# Mutations in a minibinder against a DUF4156 domain-containing protein

The target is a DUF4156 domain-containing protein from Gammaproteobacteria.

Target sequence: MKFLLVLILILLTGCASRTPDPSPNAIFGKPPHLWSGQKMLTQSPEACARKGVEVLKSLSFIGVVKNGNYVYGTLLANRAAVKCIPNGSDTFVYAAVAGPDVKQVERLRNEIVWRL

Starting binder: EITFEEAEKIMEEYFDKYGFDEYERKNFYDLFNYIKKLSDKNNKKEDKKYYERIAFSIFIDMLYMYFPFALQ

The predicted pose of the binder on its target:
């Protein structure tokens, strides 16, 4: 009986899979502060991405993940992303920070770009 | 597949729809215009399309940073 109810609930939630509250077009709040910066590096895109991991960790970001040449992590309510893009023999890197406090977002963006 | 002009138009529509402020728009435009400058330094036709794809992909990446906050 218990397993049958759980299976029915799983199937019902599976069919609806997600709550209807977040729709693709339903953005109701103000966006977070989102600041970006960029740099041109002579390192390879792979070396750039490894550096991005080191930079985020050095700034106490947690949950730092490297997925190819894309690196991201979290510091309190702030999110950061670093992406390393081939540009001939150089690497174009950009960083973005999103968060609720504009001064912190600006500071973190500047620190990330500085250390890359 | 998408040109700088088409990407810029899409960016403007999203900024208006989601109420991006002046500083947030400036941060998007500074990066987008930097990519346009890189493209202008490369006169090859193939390099222009590469940079156009980069510019649009960066816009999508930055929206992804925005949407998770707005949905939480």
């Amino acid at each position: 009986m218990k397993f049958l109810l759980v299976l029915i609930l799983i199937l019902l939630t599976g069919c609806a899979s997600r709550t209807p509250d977040p729709s693709p077009n339903a953005i109701f709040g103000k966006p977070p502060h989102l600041w970006s910066g960029q740099k041109m590096l002579t390192q390879s895109p792979e070396a750039c991405a490894r550096k991005g991991v080191e930079v985020l960790k050095s700034l106490s970001f947690i949950g730092v993940v490297k997925n190819g040449n894309y690196v991201y992590g979290t510091l309190l309510a702030n999110r950061a992303a670093v992406k390393c893009i081939p540009n001939g023999s150089d690497t174009f890197v950009y960083a973005a920070v999103a968060g609720p406090d504009v001064k912190q977002v600006e500071r973190l963006r500047n620190e990330i770009v500085w250390r890359l | 597949e998408i040109t700088f002009e088409e990407a810029e138009k899409i960016m403007e529509e999203y900024f208006d729809k989601y109420g991006f402020d002046e500083y947030e728009r400036k941060n998007f435009y500074d990066l987008f215009n930097y990519i346009k400058k890189l493209s202008d330094k490369n006169n090859k036709k193939e390099d222009k399309k590469y940079y156009e794809r980069i510019a649009f992909s960066i816009f999508i990446d930055m929206l992804y940073m925005y949407f998770p906050f707005a949905l939480q």

Every structure and binding outcome here is computed, and none has been measured.

## L31I + I35R

What happens to affinity when L31I + I35R is introduced into the binder?

Prediction: Affinity falls sharply, leaving the starting design as the current lead. In binder helix 2, L31 rests against target Q38, F92 and Y94, and I35 against target F92. The variant cannot be placed reliably. A charge beside this aromatic patch, altered branching at position 31, or both may spoil the fit.

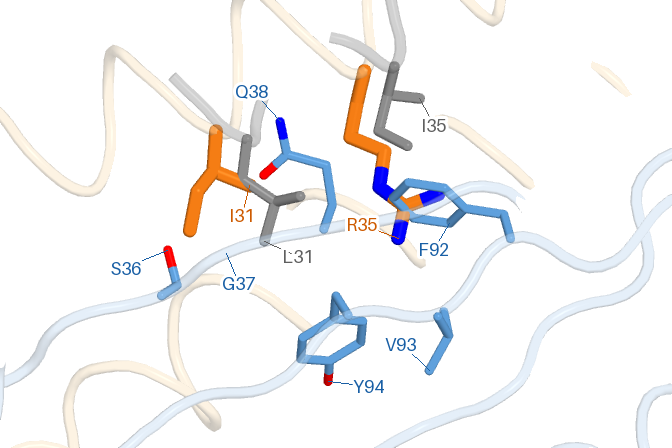
L31I + I35R is overlaid on the earlier pose near target Q38, F92 and Y94, with old side chains gray, new ones orange and target residues blue. The close-ups each come from a single predicted structure, whose polar contacts are dashed; only those that persist from model to model count as bonds in the text.

## I35Y + I54G

What does I35Y + I54G do to binding?

Prediction: It greatly weakens binding, and no dependable pose emerges. Tyrosine may be too bulky where binder I35 meets target F92, while glycine removes the helix 3 side chain that covers target I85 and may loosen the helix itself.

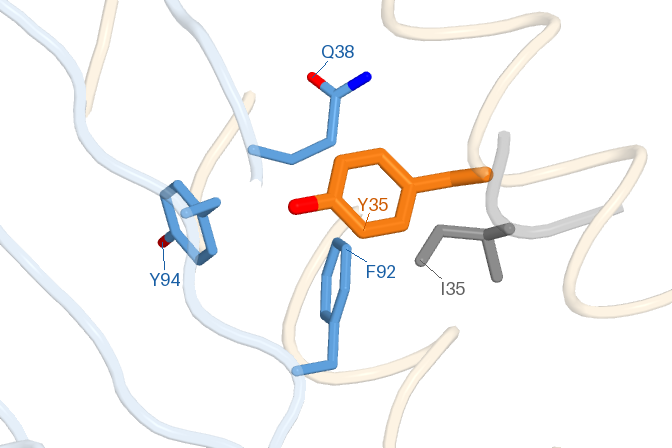
I35Y is overlaid on the earlier pose beside target Q38, F92 and Y94.

## L31V + F67I

Does the L31V + F67I variant weaken or strengthen association with the target?

Prediction: It weakens it, and the placement is uncertain. Valine may be too short to reach the target Q38, F92 and Y94 that L31 touches. Binder loop residue F67 has no stable target contact, though its replacement could also contribute.

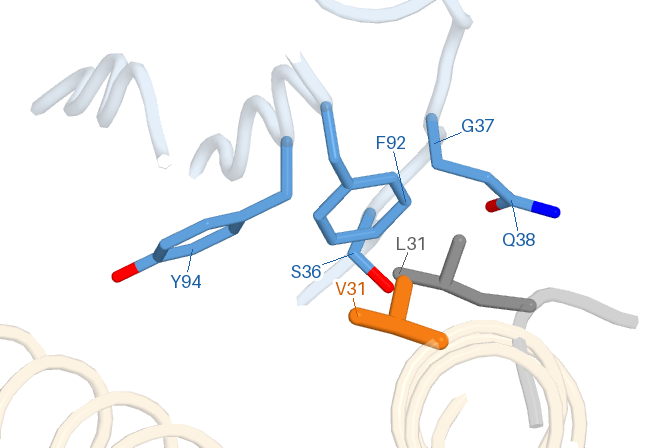
L31V is shown with target Q38, F92 and Y94.

## E24D + Y34F

Does E24D + Y34F improve complementarity at the interface?

Prediction: No, binding is essentially unchanged, and the current lead stays. In binder helix 2, F34 keeps tyrosine's contacts with target Q38 and F92 and adds target M40, suggesting that the hydroxyl is dispensable. Binder E24 only grazes target P31 through L34, and the shorter aspartate brushes just the last of these.

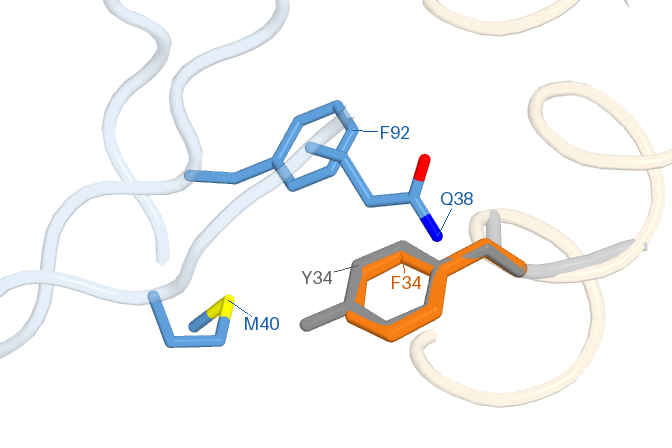
Y34F is shown with target Q38, M40 and F92, the old binder overlaid on the new pose.

## L71K

What happens to affinity when the binder receives L71K?

Prediction: Affinity holds steady, and the mutation is not kept. Neither side chain at this loop position engages the target consistently. The pose moves, giving binder N27 a hydrogen bond to the target L34 backbone and separating binder M65 from target A98.

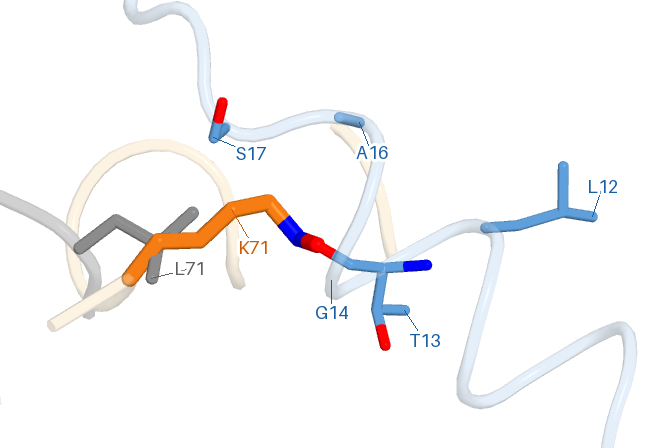
L71K is shown near target L12, T13 and A16, the old binder overlaid on the new pose.

## E24G + Y50H + Y66F

What does E24G + Y50H + Y66F do to binding?

Prediction: It weakens binding. In binder helix 3, H50 preserves the hydrogen bond to the target P86 backbone, and F66 still lies against target P31 and P32. The shifted pose even adds a hydrogen bond from binder D21 to target H33, so the contacts offer little explanation. G24, which merely skims target L34, may destabilize helix 2.

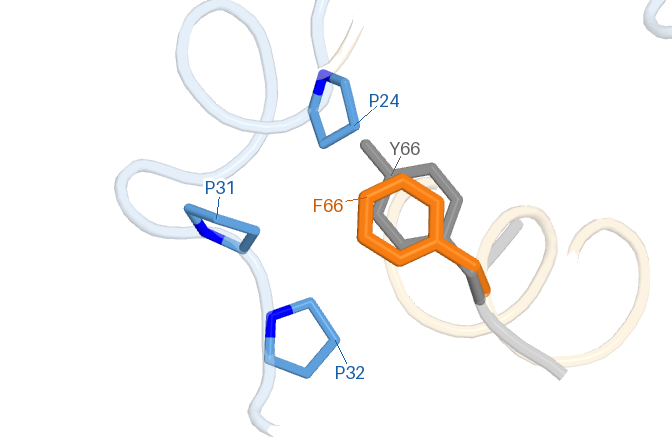
Y66F is shown with target P24, P31 and P32, the old binder overlaid on the new pose.

## N27M + Y34N

Does the N27M + Y34N variant weaken or strengthen the association?

Prediction: It weakens it severely, leaving no trustworthy pose. Binder N27 in helix 2 lies against target W35 and hydrogen-bonds through its backbone to target S36. Methionine may fit poorly there, while asparagine at position 34 gives up the ring that meets target Q38 and F92.

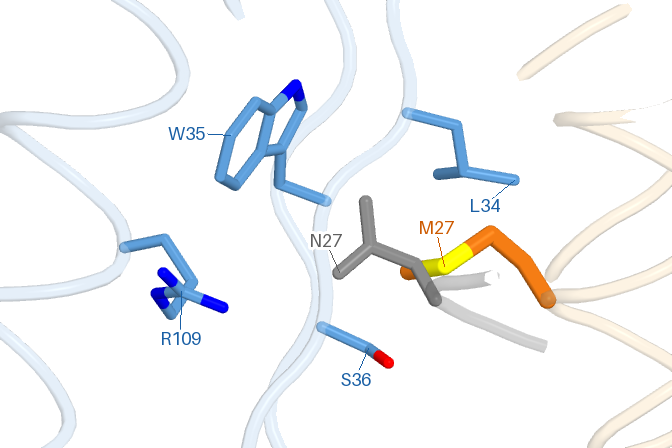
N27M is shown with target L34, W35, S36 and R109.

## Y64E

Does Y64E improve complementarity at the interface?

Prediction: Binding improves greatly, and this variant becomes the current lead. Yet Y64 in binder helix 3 only grazes target R79, and E64 makes no lasting contact. As the pose shifts, binder N27 gains a hydrogen bond to the target L34 backbone and binder M65 leaves target A98. L71K produces the same exchange without benefit, so these contacts do not explain the gain.

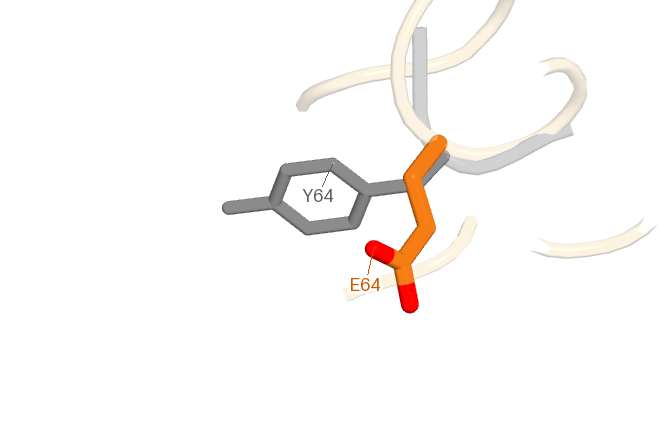
Y64E is shown with the old binder overlaid on the new pose and no target residue close enough to draw.

## E13Y

What happens to affinity when E13Y is added to the current lead?

Prediction: Affinity falls. E13 in binder helix 1 has no regular target partner, and tyrosine only brushes target T13. The cost may lie in the altered pose: binder K45 loses its salt bridge to target D90, binder E46 its hydrogen bond to the target G88 backbone, and binder N27 its packing against target L34.

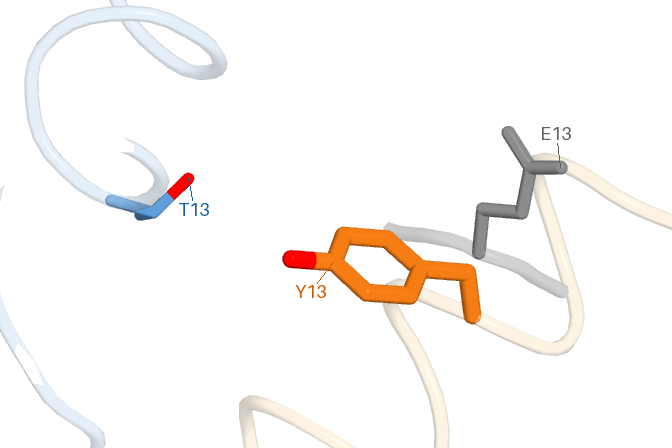
E13Y is shown with target T13.

## N27I

What does N27I do to binding?

Prediction: It weakens binding. The binder shifts, and isoleucine still touches target L34, but its hydrocarbon side chain cannot reproduce asparagine's hydrogen bond to that residue's backbone. The exposed backbone of this strand appears to suit a small polar partner.

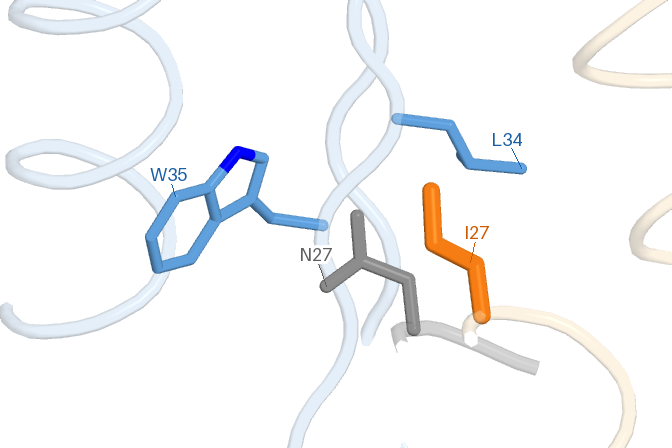
N27I is shown with target L34 and W35.

## E13Y + E24S

Does the E13Y + E24S variant weaken or strengthen the association?

Prediction: It weakens it. Where binder E24 skims target P31, serine sits against target L34 and hydrogen-bonds to its backbone. Binder Y13 finds no steady partner. The rearranged interface gains contacts with target R109, F92 and A98, but binder N27 and F28 both lose target L34. Since E13Y is unfavorable alone, serine need not be at fault.

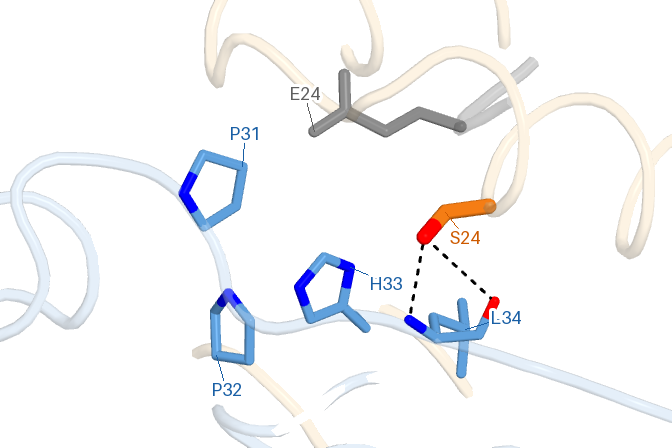
E24S is shown with target P31, P32, H33 and L34.

## Y50R

Does Y50R improve complementarity at the interface?

Prediction: No, binding worsens dramatically. Y50 in binder helix 3 hydrogen-bonds to the target P86 backbone. Arginine can also donate hydrogen bonds, but this variant has no reliable pose to show what changes.

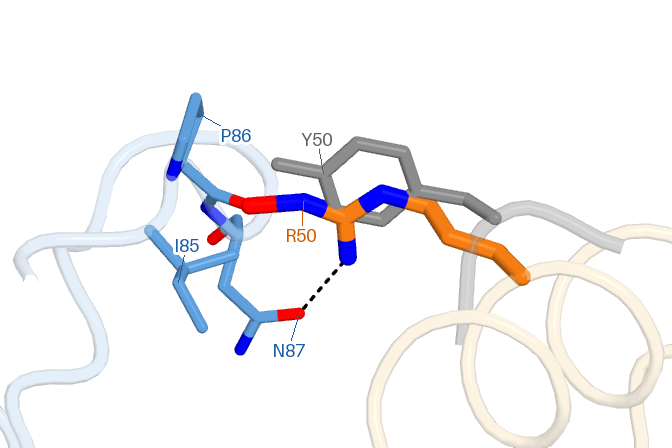
Y50R is shown with target I85, P86 and N87.

## E6Q

What happens to affinity when E6Q is introduced?

Prediction: Affinity falls. Neither residue at this helix 1 position holds a target contact. The pose changes and the salt bridge between binder K45 and target D90 disappears, so removing the charge presumably acts indirectly.

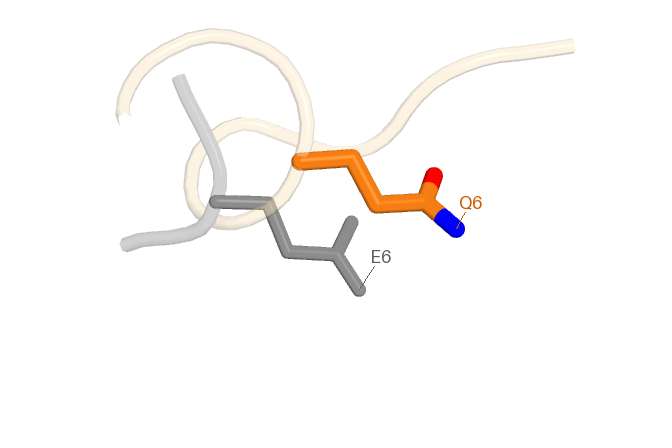
E6Q is shown with no target residue near enough to draw.

## E6Q + I60M + L71F

What does E6Q + I60M + L71F do to binding?

Prediction: It weakens binding. These positions, in helix 1, helix 3 and a loop, lack persistent target contacts before and after. In the shifted pose, binder Y23 meets target W35, and binder M65 gains packing with target L34 as binder N27 loses it. E6Q is unfavorable alone and may account for the decline.

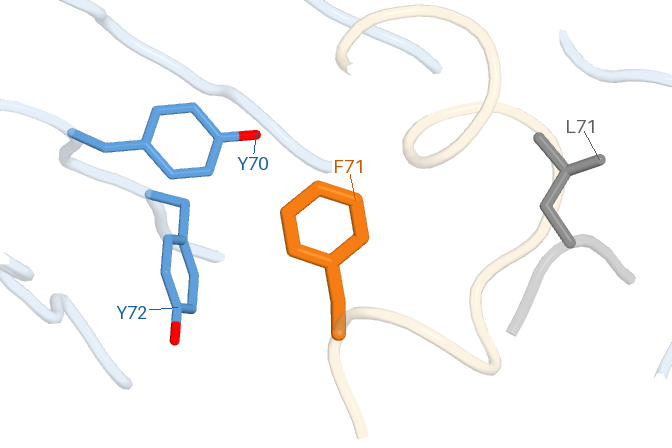
L71F is shown near target Y70 and Y72, the old binder overlaid on the new pose.

## E24S + M62L + Y66M

Does the E24S + M62L + Y66M variant weaken or strengthen the association?

Prediction: It strengthens it, and all three mutations join Y64E in the current lead. Binder S24 replaces a glancing contact at target P31 with a hydrogen bond to the target L34 backbone. In binder helix 3, L62 retains the contact with target L34, as does M66, which trades target P31 for P32.

The pose also moves: binder F20, D21 and Y23 engage target P31, H33 and W35, respectively, while links to target D90 and G88 are lost. Offering target L34 a polar partner for its backbone and aliphatic partners for its side chain plausibly helps, but no single mutation can be credited.

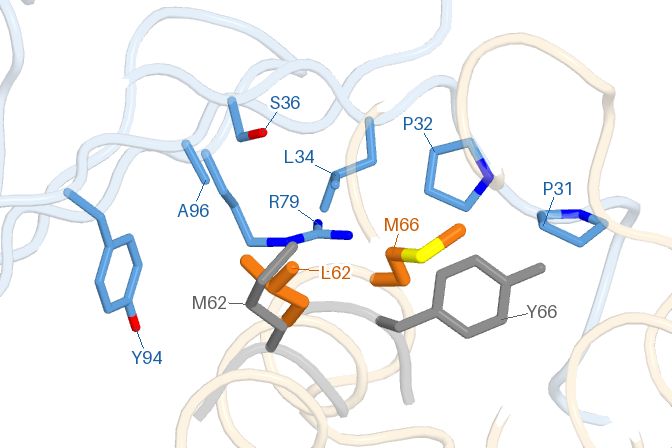
Y66M + M62L is shown with target P31, P32, L34 and R79.

## Y50R + M65L

Does Y50R + M65L improve complementarity at the interface?

Prediction: Yes, binding improves, and both mutations enter the current lead. Binder R50 keeps tyrosine's hydrogen bond to the target P86 backbone. Further along helix 3, L65 covers the same target residues as methionine (R79, A80, A81, A96, V97 and A98) and retains its backbone hydrogen bond to target R79. Binder F67 gains target P32, while binder N27 loses its bond to the target L34 backbone.

The less flexible leucine may suit this alanine-rich surface. Y50R alone fares poorly in an earlier lead, so its effect seems to depend on the surrounding sequence.

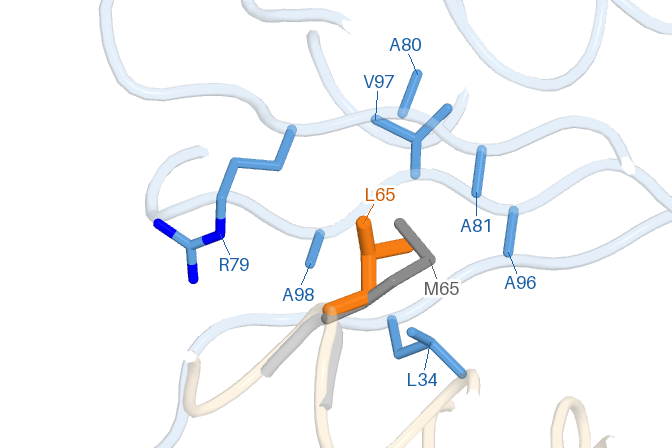
M65L is shown with target R79, A80, A81, A96, V97 and A98.

## N27F + R50W + D61E

What happens to affinity when N27F + R50W + D61E is introduced?

Prediction: Affinity falls steeply, and the binder's placement becomes uncertain. All three mutations alter polar anchors. Binder N27 hydrogen-bonds to target S36, and binder R50 to target P86. D61 in binder helix 3 forms a salt bridge with target K83 and a hydrogen bond with target Y94. Bulky rings or a longer acid could upset these geometries, but their effects cannot be separated.

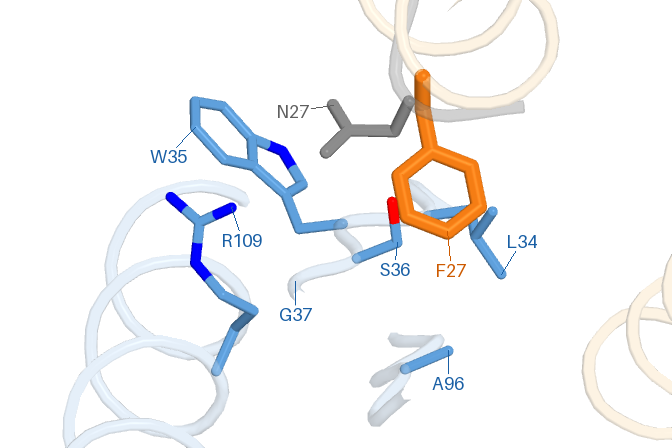
N27F is overlaid on the earlier pose near target L34, W35 and S36.

## Y64E + E24S + M62L + Y66M + Y50R + M65L

The best design overall carries these six mutations. Its interface is modelled with confidence, and it is predicted to bind far better than the starting design.

Final binder: EITFEEAEKIMEEYFDKYGFDEYSRKNFYDLFNYIKKLSDKNNKKEDKKRYERIAFSIFIDLLELMFPFALQ

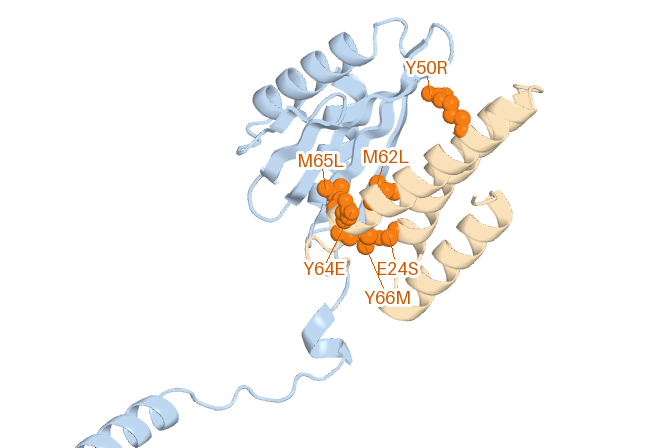
The final complex shows the target in pale blue, the binder in pale orange and the mutated side chains as orange spheres.

## What this target wants from a binder

The predictions favor hydrophobic coverage of the target's strands. Binder L31, an aromatic residue at 34 and I35 cover the patch around target Q38, F92 and Y94. Binder I54 and I58 meet target I85, binder L65 covers the alanine-rich surface, and binder F28, L62 and M66 surround target L34.

They also favor well-placed polar groups: binder S24 and N27 along target L34 to S36, binder D61 opposite target K83 and Y94, and a hydrogen-bond donor at binder position 50, where arginine succeeds only in context. Glutamate at binder position 64 brings the clearest predicted gain despite lacking a steady contact.

Modelled binding argues against hydrophobic replacements for binder N27, and against E6Q and E13Y despite their peripheral locations. Beta-branched residues at binder position 31, bulky or charged ones at 35, and glycine within the helices also look unfavorable, although that evidence comes only from combined mutations.